# Reading an antibody interface on a WYL domain-containing protein

The target is a WYL domain-containing protein from Parabacteroides sp. TM07-1AC: MRIIAKYGFLPWSRWKILFIGEQTLLPSPDITPEHFYKNCFGIIRDNKQPEKIILKVYKEQVDYVRSLPLHHSQQEVETGDGYAIFQYYIRPSFDFIQQLLWHRENMEVLQPASLRKEVYSILQQLLSRYQ

The starting binder is an antibody Fv: VH: QVQLTESGPGLVAPSQSLSITCTVSGFSLTSYFVHWVRQPPGKGLEWLVVIPMDGNTKYNSALKSRLSISKDNSKSQVFLKMNSLQTDDTAMYYCARDTDESYWGQGTTLTVSS VL: DIELTQSPATLSVTPGDSVSLSCRASQSVYVILHWYQQKSHESPRLLIKYANKHASGIPSRFSGSGSGTDFTLSINSVETEDFGMYFCQQEDGGLLTFGGGTKLEIK

The site lies mostly on the target's strands, where Val77, Ile85, Tyr89 and Leu110 offer packing surfaces among charged residues such as Lys52 and Glu78. All structures and outcomes here are computed predictions about the interface, not measurements.

Numbering runs sequentially along each chain. Binder residues are marked heavy-chain or light-chain, and the residues they contact are the target's. Each variant is compared with the template, the best design so far.

## Heavy-chain aspartate in place of Tyr32, glutamine in place of Phe33

Heavy-chain Tyr32 grazes Gln75, while Phe33 rests against Lys52 and Tyr89. Do these mutations hurt binding?

Yes, predicted binding falls sharply, and no reliable pose emerges. Losing two aromatic rings may remove important packing.

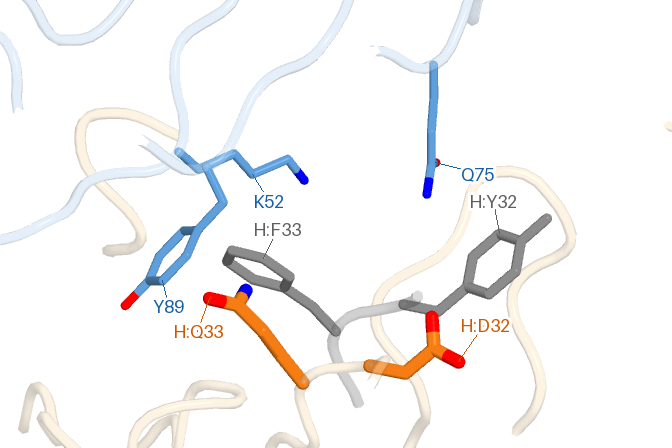
Heavy-chain Asp32 and Gln33 near target Lys52, Gln75 and Tyr89, with old side chains gray, new ones orange and target residues blue. These views use one predicted model apiece and draw its polar contacts as dashes; the text follows the consensus of the predictions, so the two can differ.

## Heavy-chain glycine in place of Pro52, light-chain glutamate in place of Lys49

Heavy-chain Pro52 touches Tyr89. Light-chain Lys49 hydrogen-bonds to Val77's backbone and forms a salt bridge with Glu78. Is the pair favourable?

It is predicted to be strongly unfavourable, with no dependable pose. Glutamate could repel Glu78, and glycine offers Tyr89 no side chain.

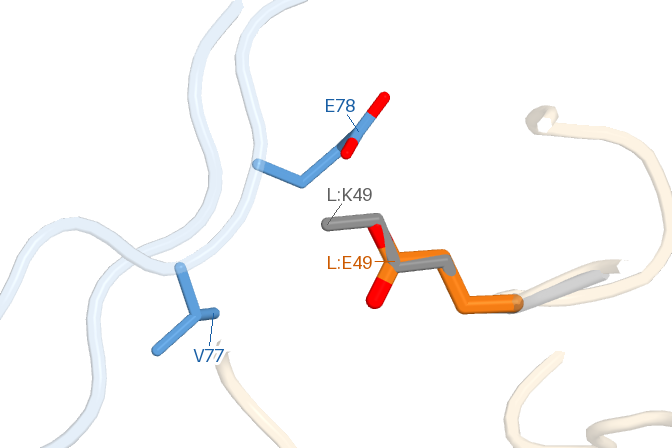
Light-chain Glu49, overlaid on the template's pose, near target Val77 and Glu78.

## Heavy-chain glycine in place of Thr99, light-chain alanine in place of Gly93

Heavy-chain Thr99 brushes Gln75, Val77 and Gln87; light-chain Gly93 makes a backbone hydrogen bond to Gln111. Better, worse or a tie?

A predicted tie, so the template stays. Both new residues make only glancing contact, and the lost hydrogen bond seems dispensable.

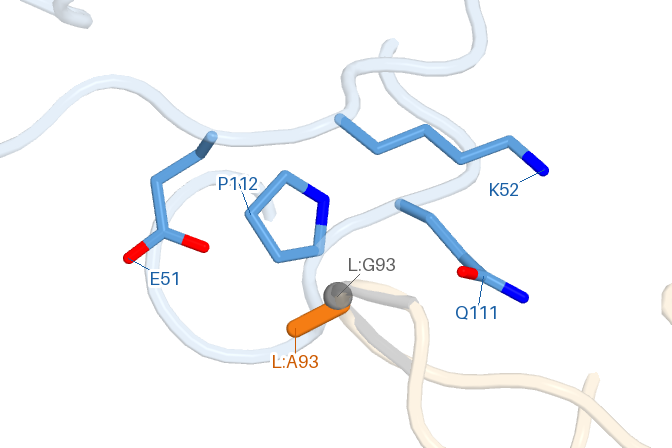
Light-chain Ala93 near target Glu51, Gln111 and Pro112.

## Heavy-chain lysine in place of Pro52, glutamine in place of Thr99

Heavy-chain Pro52 lies against Tyr89, and Thr99 hardly reaches the target. What should we expect?

Probably diminished binding. The lysine still touches Tyr89 and the glutamine hydrogen-bonds to Gln87, but heavy-chain Ser31 loses its backbone bond to Gln75. A new bond may cost an existing one.

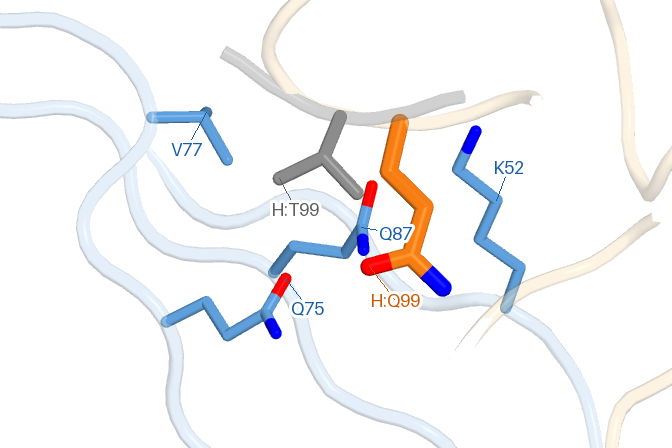
Heavy-chain Gln99 near target Gln75, Val77 and Gln87.

## Heavy-chain asparagine in place of Asp54, light-chain leucine in place of Tyr50

Heavy-chain Asp54 hydrogen-bonds to Tyr89, while light-chain Tyr50 covers Val77, Glu78 and Ile85. Is this variant stickier?

No, it is modelled as less sticky. The asparagine turns to Lys38 and Asn39, and the leucine only skims Ile85. New heavy-chain bonds, Asn56 to Gln49 and Lys58 to Glu51, apparently cannot compensate.

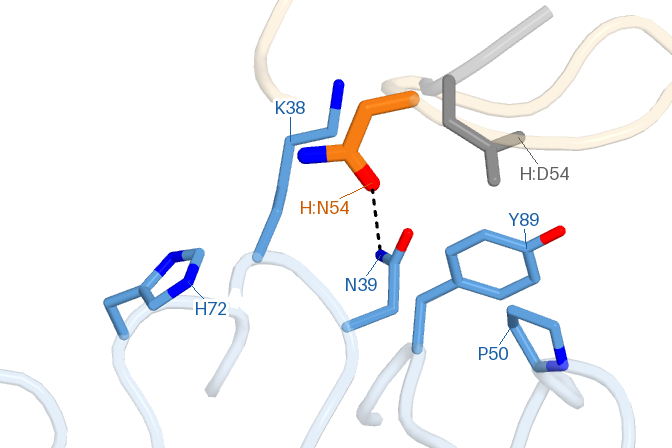
Heavy-chain Asn54 near target Lys38, Asn39 and Tyr89.

## Light-chain phenylalanine in place of Tyr50, tyrosine in place of Asp92

Light-chain Tyr50 spans the Val77 patch, and Asp92 hydrogen-bonds to Ala113's backbone. How would this variant fare?

Likely far worse than the template, with no convincing pose. Phenylalanine keeps the ring, so suspicion falls on replacing the aspartate, though neither mutation is isolated.

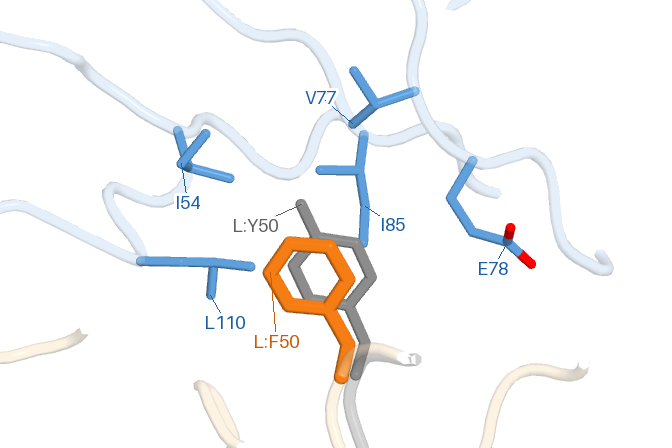
Light-chain Phe50, overlaid on the template's pose, near target Val77, Glu78 and Ile85.

## Heavy-chain methionine in place of Asp54; light-chain glutamine in place of Lys49, histidine in place of Lys53

Heavy-chain Asp54 bonds to Tyr89, and both light-chain lysines meet Glu78. Does this trio hurt binding?

Yes, severely in the prediction, leaving the pose uncertain. Removing positive charge beside Glu78 and the hydrogen bond to Tyr89 could both contribute.

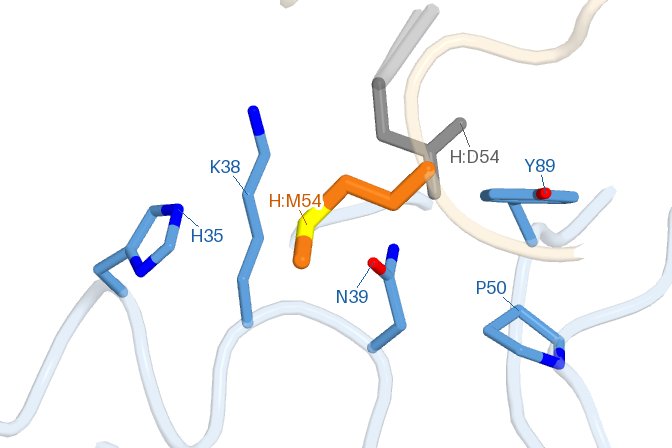
Heavy-chain Met54 near target Lys38, Asn39 and Tyr89.

## Light-chain tyrosine in place of Gly93

Light-chain Gly93 holds Gln111 through its backbone. Is a ring here favourable?

On this template it is computed to be very unfavourable, and no trustworthy pose results. Perhaps the loop, as it sits here, cannot accommodate the bulk.

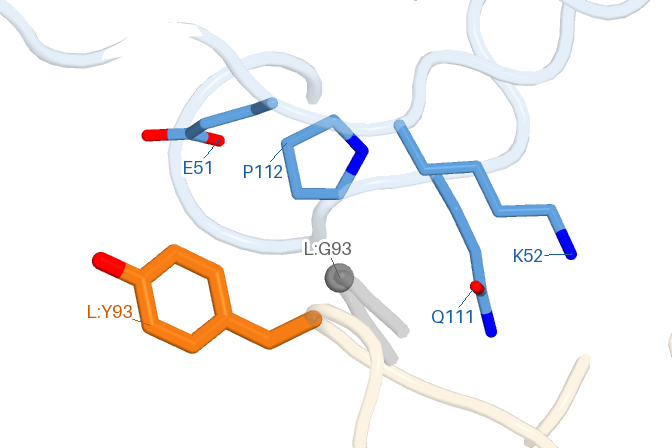
Light-chain Tyr93 near target Glu51, Lys52, Gln111 and Pro112.

## Light-chain glycine in place of Asp92, asparagine in place of Gly93

These light-chain neighbours hydrogen-bond to Ala113 and Gln111, respectively. Better, worse or a tie?

Far worse by prediction, with the pose unresolved. Both variants lacking the aspartate fare badly, suggesting that it anchors the loop.

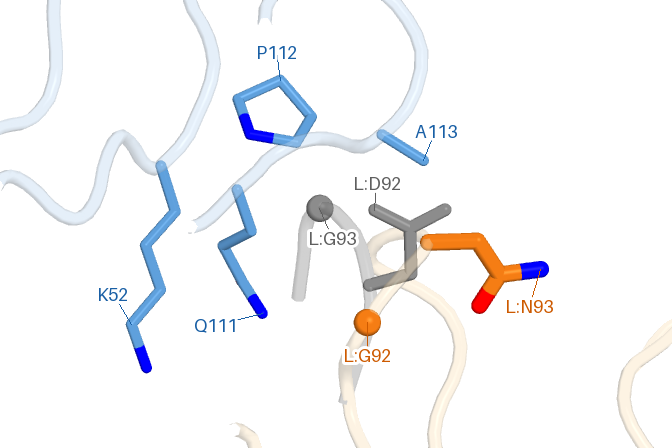
Light-chain Gly92 and Asn93, overlaid on the template's pose, near target Gln111 and Ala113.

## Heavy-chain phenylalanine in place of Pro52

Heavy-chain Pro52 sets its small ring against Tyr89. What outcome is expected?

Probably improved binding, and this variant becomes the template. Phenylalanine keeps the contact, and heavy-chain Lys58 gains a salt bridge with Glu51. A broad aromatic face may suit Tyr89 better than proline, glycine or lysine.

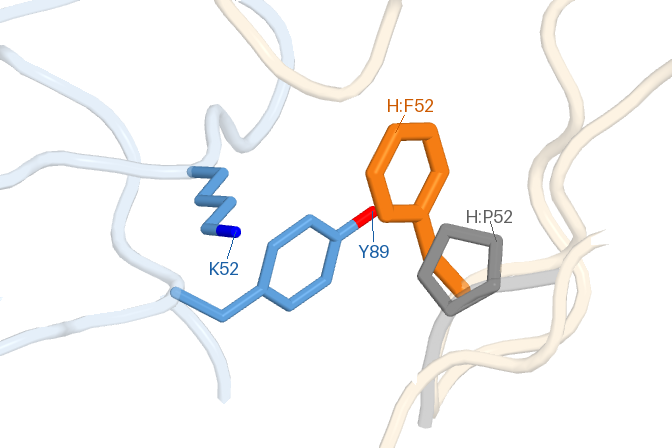
Heavy-chain Phe52 near target Lys52 and Tyr89.

## Light-chain aspartate in place of Tyr30

Light-chain Tyr30 hydrogen-bonds to Glu108 and leans on Leu110 and Arg116. Does aspartate make the binder stickier?

No, it is predicted to be less sticky. It still touches Leu110, but its negative charge probably repels nearby Glu108. Light-chain Lys53 also loses a hydrogen bond to Tyr83.

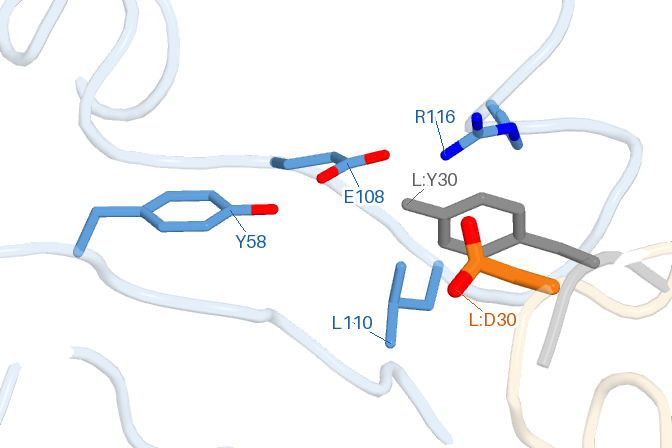
Light-chain Asp30 near target Glu108, Leu110 and Arg116.

## Heavy-chain glutamate in place of Asp98; light-chain histidine in place of Tyr30, phenylalanine in place of Ile32

Heavy-chain Asp98 pairs with Lys52. Light-chain Tyr30 bonds to Glu108, and Ile32 touches Leu110. How would the variant compare?

Likely far below the template. The salt bridge survives, but the histidine makes little contact. The phenylalanine reaches Ile54, Leu110 and Gln111, while light-chain Tyr50 loses its packing, possibly displaced by the added bulk.

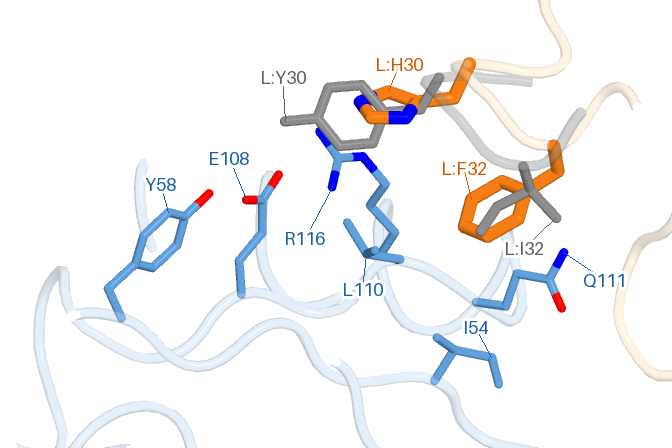
Light-chain His30 and Phe32 near target Ile54, Glu108 and Leu110.

## Heavy-chain valine in place of Asp54, light-chain histidine in place of Glu91

Heavy-chain Asp54 bonds to Tyr89. Light-chain Glu91 forms a salt bridge with Lys52 and a backbone bond to Gln111. Does replacing them hurt?

Yes, predicted binding drops steeply, with no credible pose. Neither replacement is acidic, so both side-chain bonds are probably forfeited.

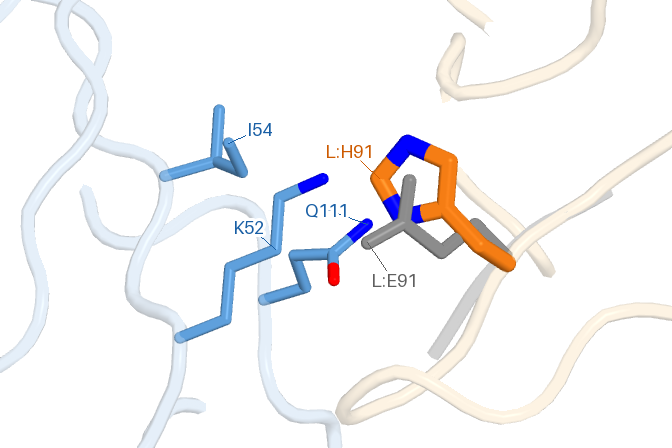
Light-chain His91, overlaid on the template's pose, near target Lys52 and Gln111.

## Light-chain glutamine in place of Tyr30, valine in place of Ile32

Both light-chain residues touch Leu110, and Tyr30 also meets Glu108 and Arg116. Are these mutations favourable?

They are predicted to be favourable, and both enter the template. Glutamine lies against Leu110 and Arg116, valine against Leu110 and Gln111. Hydrogen bonds to Glu108, Tyr83 and Gln111 disappear, so the contacts do not readily explain the gain. Smaller, uncharged side chains may simply fit better.

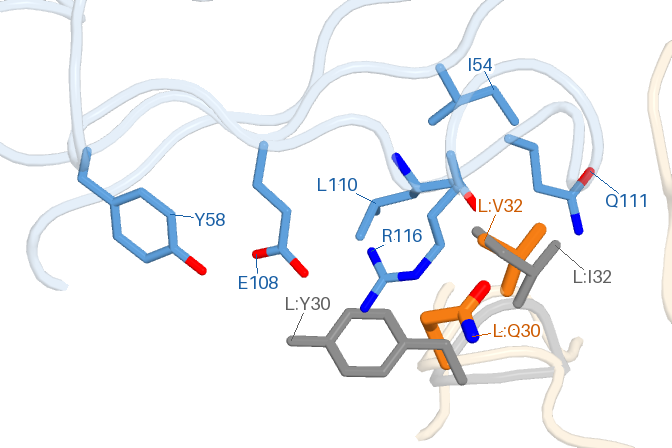
Light-chain Gln30 and Val32 near target Leu110, Gln111 and Arg116.

## Heavy-chain arginine in place of Asp100; light-chain isoleucine in place of Val31, tyrosine in place of Gly93

Heavy-chain Asp100 touches Val77. Light-chain Val31 grazes Leu110, and Gly93 now only brushes Gln111 and its surroundings. Better, worse or a tie?

Better, by prediction, and all three are carried forward. Arginine adds a hydrogen bond to Glu76's backbone, and isoleucine settles against Leu110. Tyrosine covers Pro112, Ala113 and Ser114, bonding to the serine's backbone. Light-chain Val32 also reaches Ile54.

The same tyrosine fared badly earlier, so its effect seems to depend on the accompanying mutations.

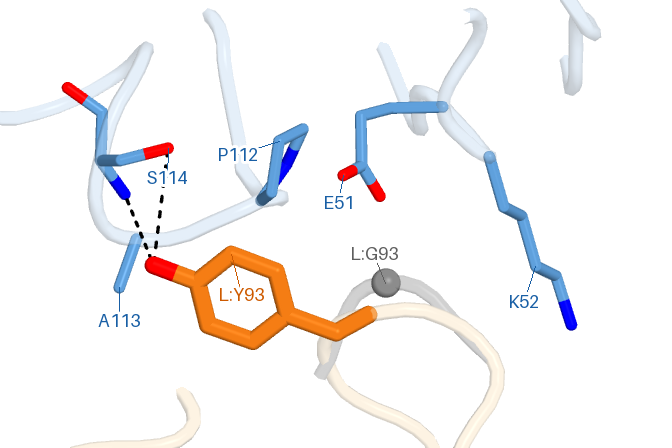
Light-chain Tyr93 near target Pro112, Ala113 and Ser114.

## Heavy-chain arginine in place of Ser31; light-chain serine in place of Tyr50, glycine in place of Tyr93

Heavy-chain Ser31 bonds to Gln75. The light-chain tyrosines cover the Val77 and Pro112 patches. What should we expect?

Probably much weaker binding. Arginine adds a bond to His72's backbone and serine one to Glu78, but both rings' packing is gone, along with light-chain Lys49's salt bridge. The new hydrogen bonds seem a poor exchange.

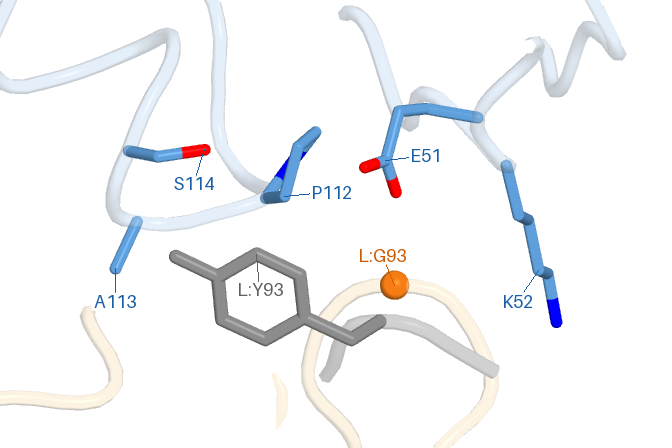
Light-chain Gly93 near target Pro112, Ala113 and Ser114.

## What this target wants

The best design carries heavy-chain Phe52 and Arg100 with light-chain Gln30, Ile31, Val32 and Tyr93. It has a confidently modelled interface and is predicted to bind far better than the start.

Its sequence is: VH: QVQLTESGPGLVAPSQSLSITCTVSGFSLTSYFVHWVRQPPGKGLEWLVVIFMDGNTKYNSALKSRLSISKDNSKSQVFLKMNSLQTDDTAMYYCARDTRESYWGQGTTLTVSS VL: DIELTQSPATLSVTPGDSVSLSCRASQSVQIVLHWYQQKSHESPRLLIKYANKHASGIPSRFSGSGSGTDFTLSINSVETEDFGMYFCQQEDYGLLTFGGGTKLEIK

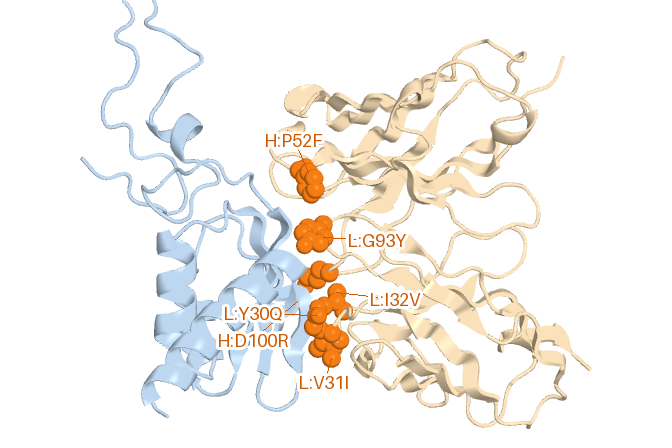
The final complex, with the target pale blue, the binder pale orange and mutated side chains as orange spheres.

The predictions favour aromatic heavy-chain residues 33 and 52 against Tyr89, with heavy-chain Asp54 supplying a hydrogen bond. They favour light-chain Tyr50 over Val77 and Ile85, and uncharged, moderately sized side chains at light-chain 30 to 32 around Leu110. Light-chain Asp92 holds Ala113, while Tyr93 suits the neighbouring surface only in some backgrounds.

Complementary charges complete the modelled interface: light-chain Lys49 with Glu78, light-chain Glu91 with Lys52, and heavy-chain Lys58 with Glu51. Heavy-chain Arg100 reaches Glu76's backbone.

The predictions disfavour an acid beside Glu108 and, less certainly because those mutations came in groups, an acid beside Glu78, bulk at light-chain 32, and trading aromatic packing for isolated hydrogen bonds.